The target is a TusA family sulfurtransferase from Halobacteria, or possibly one domain of it.

Target sequence: MTDVFNPDVTIDSRGATCPGPMMDLIGKVKTLDPGTVVELQTSERNSTTDVPEWLEKAGHDLLEIEERDGHWNIYLEVN

Starting nanobody, numbered sequentially along the chain: DVQLQASGGGSVQAGGSLRLSCVASQNISSFYNIGWYRQVPGSQRERVALIYSDRTRYAGSVEGRFTISRDNAKNSIYLQMNNLKPEDSAVYYCRAFRYSSYWGQGTQVTVSS

Structure prediction before any mutation:
Amino acid sequence: MTDVFNPDVTIDSRGATCPGPMMDLIGKVKTLDPGTVVELQTSERNSTTDVPEWLEKAGHDLLEIEERDGHWNIYLEVN
Amino acid sequence: DVQLQASGGGSVQAGGSLRLSCVASQNISSFYNIGWYRQVPGSQRERVALIYSDRTRYAGSVEGRFTISRDNAKNSIYLQMNNLKPEDSAVYYCRAFRYSSYWGQGTQVTVSS
């Protein structure tokens, strides 16, 4: 984590299998105000392609995908 | 097949200004974000500034002093660095991100007291 991103919300979906991380993201984003930075933690490689695709369709911004030891952190900004 | 060329580095005294430029070989709006990173010898590369959509984000250590901007017609991004401090001395890299990272060659910035 760098100090360029300070996530406002972290969604820990590690250990969930498809479609768990996507469902967690979609559900949480509905509750969030524009400008909110979200960190999604996922152990599913498919999230690294499915999340960017959904964000583009939904009109949100993908900020970063970071690979960590055993999972990915996906950062996005709600619009 | 994405190429990024960074330029504009140099030596300045503390309090001075520099403007870095980075020219991309592809349309810069095709990336999720583009930004500037820096690296001091012996340390990991750190994020300095990002630009995405109509928004920008900065590392806390440079906020208020650095400004990232872009010119889509020229496939270029810029980093205006004001009120430079010796701790800003580093090799600066531009990066374009879409699933993969594409890195420019570094440009050295040296700030002397």
């Amino acid at each position: 984590m760098t100090d360029v991103f300070n996530p406002d919300v972290t969604i820990d979906s590690r250990g969930a299998t498809c479609p768990g991380p996507m469902m967690d993201l979609i559900g949480k984003v509905k509750t969030l105000d524009p400008g909110t930075v979200v960190e999604l933690q996922t152990s599913e490689r498919n999230s690294t392609t499915d999340v960017p695709e959904w964000l583009e369709k939904a009109g949100h911004d993908l900020l970063e995908i970071e690979e960590r030891d055993g999972h990915w952190n996906i950062y996005l900004e709600v619009n | 097949d994405v190429q990024l060329q960074a330029s504009g580095g140099g030596s300045v005294q503390a309090g001075g200004s520099l403007r870095l430029s980075c020219v991309a070989s592809q349309n810069i709006s095709s990336f999720y974000n583009i930004g500037w990173y820096r690296q001091v010898p012996g340390s990991q590369r750190e994020r300095v500034a990002l630009i995405y959509s109509d928004r920008t984000r900065y590392a806390g250590s440079v906020e208020g002093r650095f400004t990232i901007s872009r010119d889509n017609a020229k496939n270029s991004i810029y980093l205006q660095m004001n009120n430079l401090k010796p701790e800003d001395s580093a090799v600066y890299y531009c990066r374009a991100f879409r699933y993969s990272s594409y890195w420019g060659q570094g440009t050295q910035v040296t700030v002397s007291s």

Every structure and every change in binding described here is computed, not measured.

## Trial 1: R55K

For R55K, the predicted binding verdict is favorable. In the binder's CDR2, Arg55 packs against the target's Glu77 and forms a salt bridge with it. Lysine keeps that bridge, adds another to Asp61 and hydrogen bonds to Asn79, although the binder's Arg47 stops packing against target Glu64. The compact amine seems to fit better between the two acids, and this variant becomes the incumbent, the best design so far.

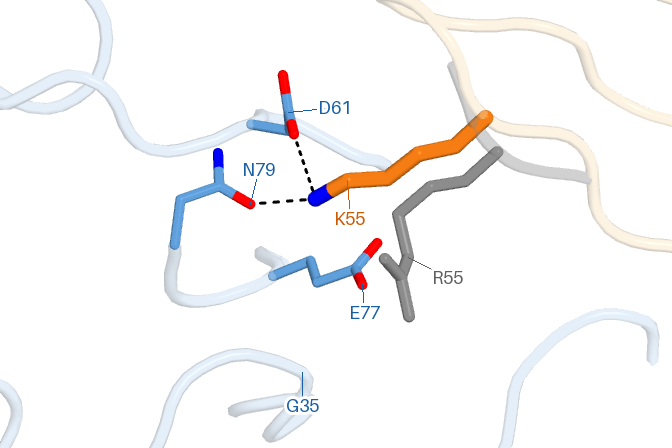
R55K near target Asp61, Glu77 and Asn79, with the old side chain gray, the new one orange and target residues blue. The close-ups each come from a single predicted structure, whose polar contacts are dashed; the text counts only contacts that most of the models share.

## Trial 2: R57Y

The R57Y variant is predicted to bind far worse. In the incumbent, CDR2's Arg57 also forms a salt bridge with the target's Glu77, which neutral tyrosine cannot do. The variant has no reliable docked structure, so the lost charge is only a likely cause.

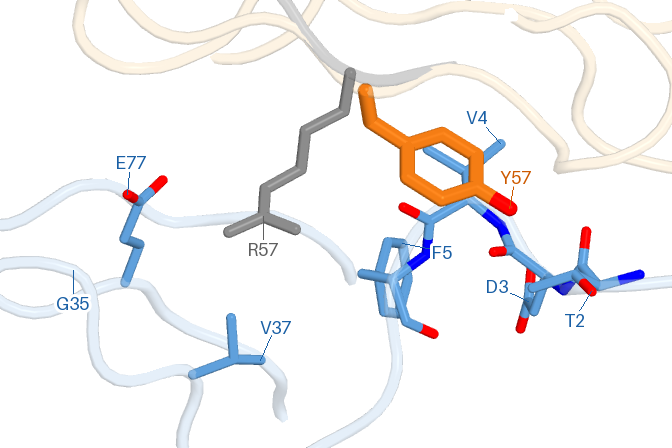
R57Y laid onto the incumbent's pose, near target Val4, Phe5 and Glu77.

## Trial 3: Y52F

With Y52F, predicted affinity declines. CDR2's Tyr52 rests against the target's Asp61, Leu63 and Glu77 and hydrogen bonds to Glu77. Phenylalanine keeps the ring but lacks the hydroxyl, and the model can no longer place the binder with confidence. That hydrogen bond probably matters.

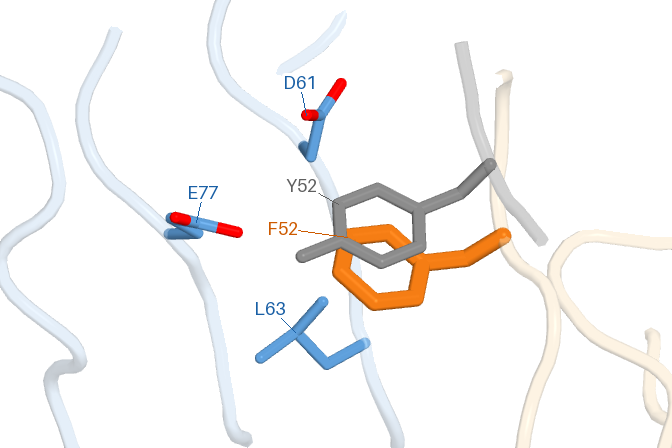
Y52F beside target Asp61, Leu63 and Glu77.

## Trial 4: Y52M and Y58W

Together, Y52M and Y58W are predicted to be strongly detrimental. Methionine gives up both the ring and the hydroxyl of the binder's Tyr52. Tryptophan enlarges Tyr58, a CDR2 residue that only grazes the target's Asp3 and Val4. No dependable pose emerges, and either mutation could be responsible.

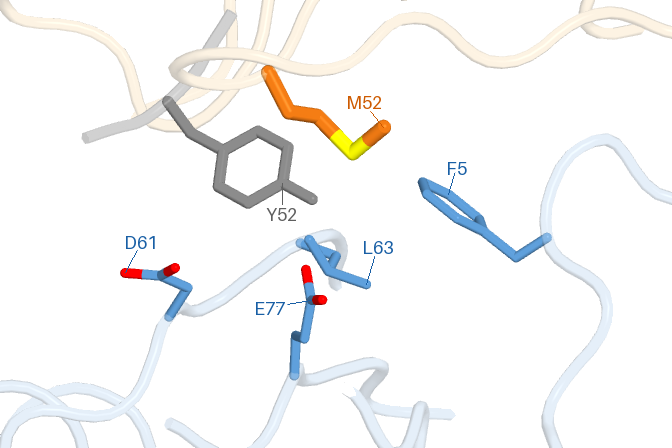
Y52M among target Phe5, Asp61, Leu63 and Glu77.

## Trial 5: A59F

A59F appears to have little effect on predicted binding. CDR2's Ala59 just brushes the target's N-terminal loop, whereas phenylalanine packs against Asp3 and Phe5 there. The binder's Arg47 gains a hydrogen bond to the Asp3 backbone and its Arg57 settles against Phe5, but its Arg47 and Leu50 both lose their packing on Val4. The gains and losses seem to cancel, and the incumbent stays.

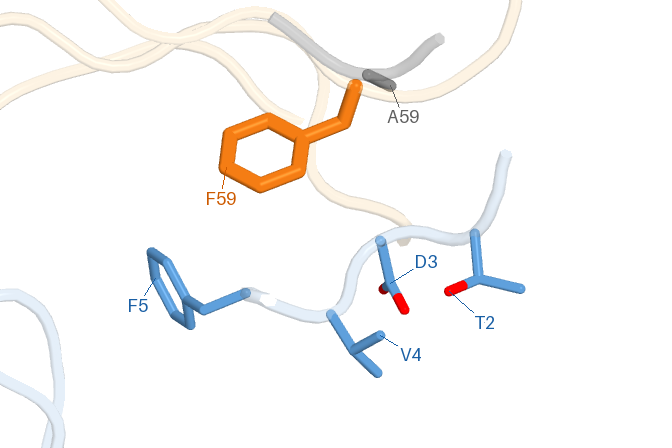
A59F beside target Thr2, Asp3, Val4 and Phe5.

## Trial 6: R57E

For R57E, the computed verdict is strongly unfavorable. The binder's salt bridge from Arg57 to target Glu77 gives way to an acid that would face another acid. Repulsion is plausible, though there is no trustworthy pose to show it. Both replacements tried here remove the positive charge, and both fare badly.

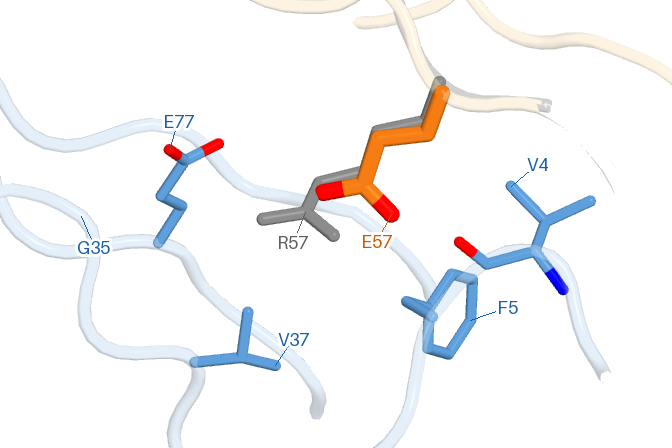
R57E laid onto the incumbent's pose, near target Val4, Phe5 and Glu77.

## Trial 7: K55L

The K55L variant binds much worse in the model. Leucine can make neither of the binder's Lys55 salt bridges, to target Asp61 and Glu77, nor its hydrogen bond to Asn79. The docking becomes uncertain, which suggests that this polar patch needs a charged partner.

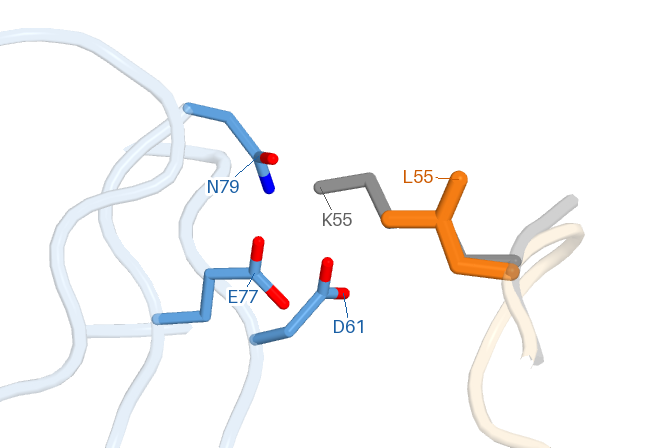
K55L near target Asp61, Glu77 and Asn79.

## Trial 8: Y32F

With Y32F, predicted affinity improves greatly. This CDR1 ring packs against the target's Pro52, in a helix, and Leu62, in a strand, both before and after the mutation. Elsewhere, the binder's Arg57 gains packing on target Phe5. These contacts hardly explain so large a gain, but a nonpolar patch may prefer a ring with no hydroxyl to strip of water. Phe32 joins Lys55 in the incumbent.

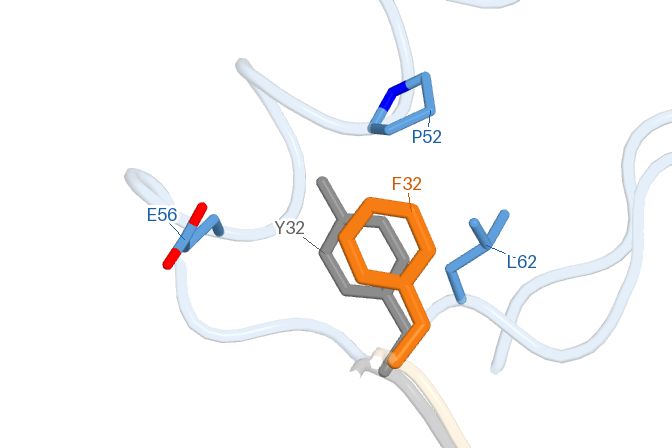
Y32F beside target Pro52, Glu56 and Leu62.

## Trial 9: R95L and F97W

The pairing of R95L and F97W is predicted to be highly detrimental. In CDR3, Arg95 forms a salt bridge with the target's Glu64, while Phe97 lies against Leu62, Glu64 and Ile65. Leucine removes the charge and tryptophan may crowd the strand. With no reliable pose and two simultaneous changes, the effects cannot be separated.

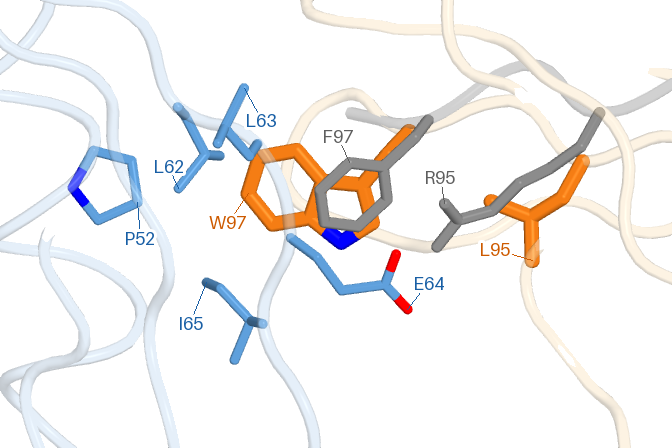
R95L and F97W near target Pro52 and the strand from Leu62 to Ile65.

## Trial 10: N33T and K55R

N33T with K55R appears to impair predicted binding severely. CDR1's Asn33 hydrogen bonds to the backbone of target Leu62 and Leu63, which the shorter threonine may not reach. K55R undoes the lysine substitution favored earlier. The model finds no convincing placement, and both mutations may contribute.

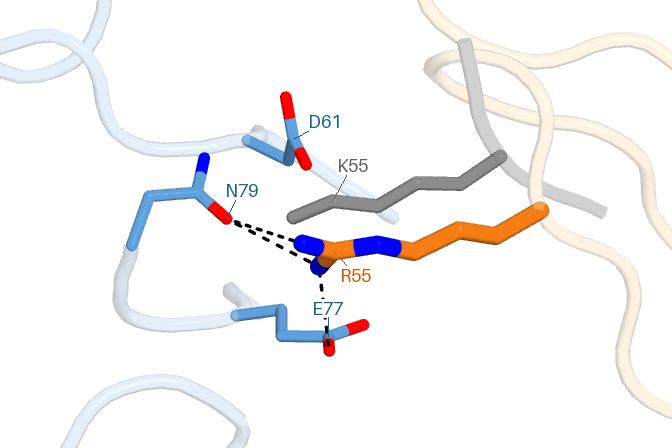
K55R near target Asp61, Glu77 and Asn79.

## Trial 11: N33V

For N33V, the predicted verdict is very unfavorable. Valine trades the binder's two Asn33 hydrogen bonds to the target backbone for packing against Leu63 alone. Tyr37, in the binder's framework, gains a hydrogen bond to target Glu64, but in this setting that seems too little compensation.

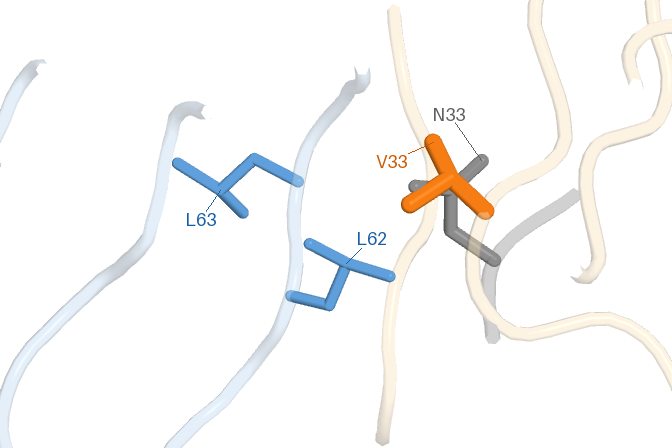
N33V beside target Leu62 and Leu63.

## Trial 12: N33V and F97L

The variant combining N33V and F97L is predicted to bind better. The binder's Val33 now packs against both Leu62 and Leu63 of the target, while its Leu97 covers Leu62, Glu64 and Ile65, as Phe97 did. The binder also gains hydrogen bonds from Tyr37 to Glu64, from Arg95 to the Ile65 backbone and from Tyr99 to Glu53.

This design differs from the previous trial's only by F97L, so leucine is what turns the result around when Val33 is present. Perhaps the smaller side chain lets the binder seat more closely on the strand. Its effect alongside Asn33 is untested. Both mutations enter the incumbent.

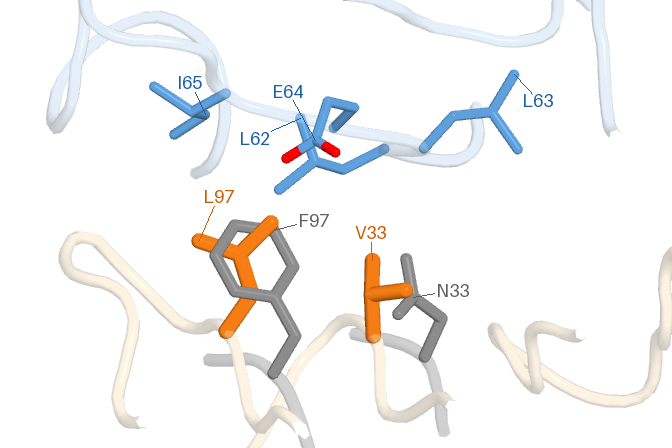
N33V and F97L along target Leu62, Leu63, Glu64 and Ile65.

## Trial 13: Y58F and L97F

With Y58F and L97F, computed affinity drops sharply. Binder position 58 remains peripheral, just grazing target Val4, and the restored Phe97 packs on Leu62 and Ile65 but not Glu64. The binder's Arg95 picks up packing on Glu64, but its Phe32 loses Pro52, its Val33 loses Leu62 and its Arg57 loses a hydrogen bond to the Val4 backbone. This echoes the poor pairing of Val33 and Phe97 in trial 11, though Y58F may share the blame.

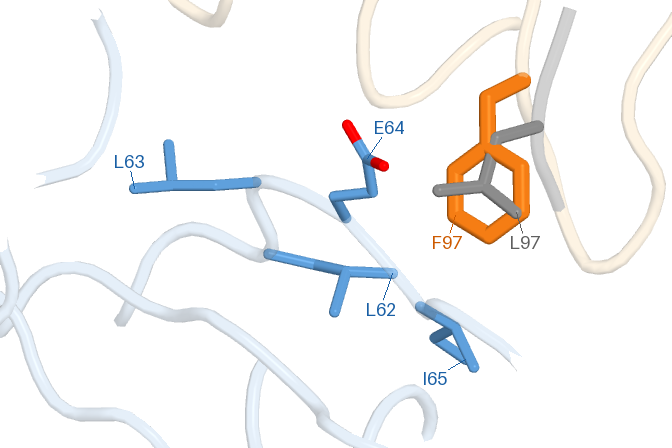
L97F along target Leu62, Leu63, Glu64 and Ile65.

## Trial 14: V33Y and L97V

The model rates V33Y plus L97V as strongly detrimental. The binder's Val33 and Leu97 share the target's Leu62 and between them cover the strand through Ile65. Tyrosine adds considerable bulk at one position and valine shortens the reach of the other. Either could spoil the fit, and no credible pose is available to tell which.

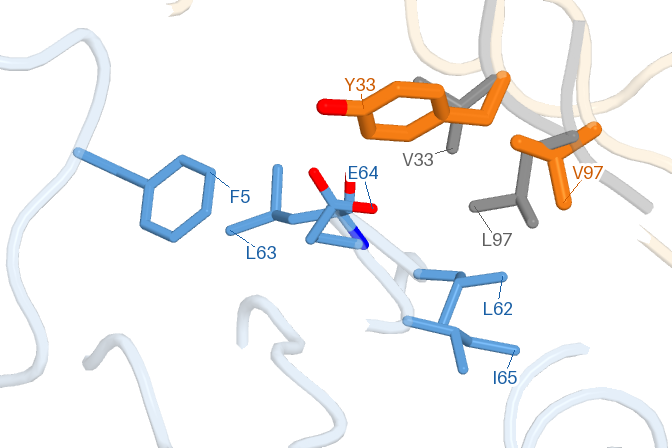
V33Y and L97V laid onto the incumbent's pose, near target Phe5 and Leu62 through Ile65.

## Trial 15: Y52E

Y52E appears to weaken predicted binding greatly. It removes the binder ring that packs on target Leu63 and the hydroxyl that bonds to Glu77, and it puts a negative charge near Asp61 and Glu77. The pose is uncertain, but lost packing and repulsion are both reasonable explanations.

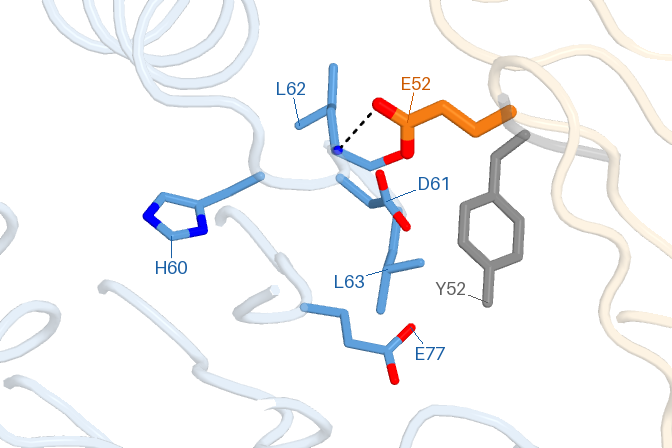
Y52E near target Asp61, Leu63 and Glu77.

## Trial 16: V33F

For V33F, the predicted verdict is strongly unfavorable. Where the binder's valine packs on target Leu62 and Leu63, phenylalanine contacts Leu62, Glu64 and Ile65, and the whole pose shifts. The binder's Phe32 leaves Pro52 and Leu62 for Thr49. Its Arg47 lets go of Val4 and bonds to the Leu63 backbone, and its Tyr37 packs on Glu64. The ring seems too large to fit without displacing its neighbors.

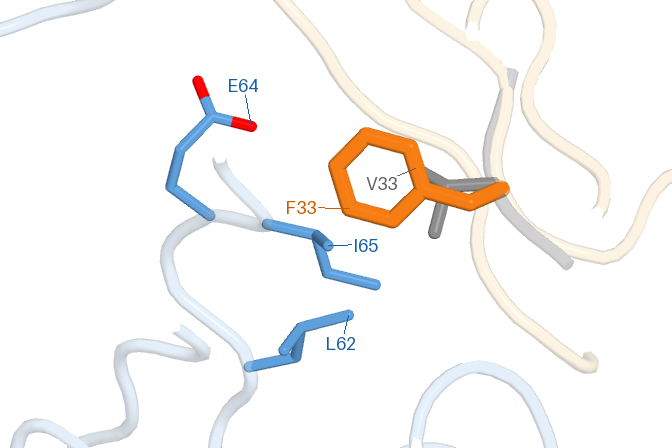
V33F near target Leu62, Glu64 and Ile65, with the old binder laid onto the new pose.

## What the target wants

The best design overall comes from trial 12 and carries Y32F, N33V, R55K and F97L. It has a confidently modelled interface and is predicted to bind far better than the starting nanobody.

Final sequence: DVQLQASGGGSVQAGGSLRLSCVASQNISSFFVIGWYRQVPGSQRERVALIYSDKTRYAGSVEGRFTISRDNAKNSIYLQMNNLKPEDSAVYYCRALRYSSYWGQGTQVTVSS

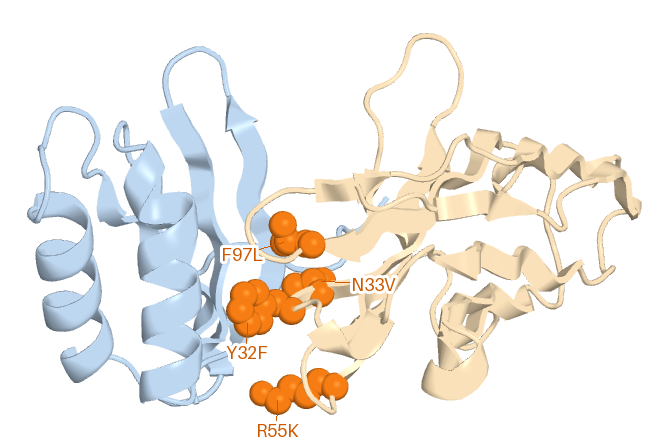
The final complex, with the target pale blue, the binder pale orange and the side chains that differ from the start as orange spheres.

The predictions favor a close nonpolar fit around the target's Leu62. On the binder, that means phenylalanine at 32, against Pro52 and Leu62, and valine at 33 paired with leucine at 97 along the strand from Leu62 to Ile65.

Around the target's Asp61 and Glu77, they favor positive charges and hydrogen bond donors on the binder: lysine at 55, arginine at 57 and tyrosine, hydroxyl included, at 52.

The binder's Arg95 and Tyr37 engage target Glu64, and its Tyr99 lies against the helix and bonds to Glu53. Its Arg47 forms salt bridges with Asp3, Glu64 and Glu66, and joins Leu50 in covering Val4 and Phe5. These roles rest on the modelled contacts, since none of these residues is mutated alone.

The predictions argue against acids at binder positions 52 and 57, loss of the positive charge at 55 or 57, an aromatic ring at 33, and Val33 combined with Phe97. Extra bulk at 59 brings no clear predicted gain.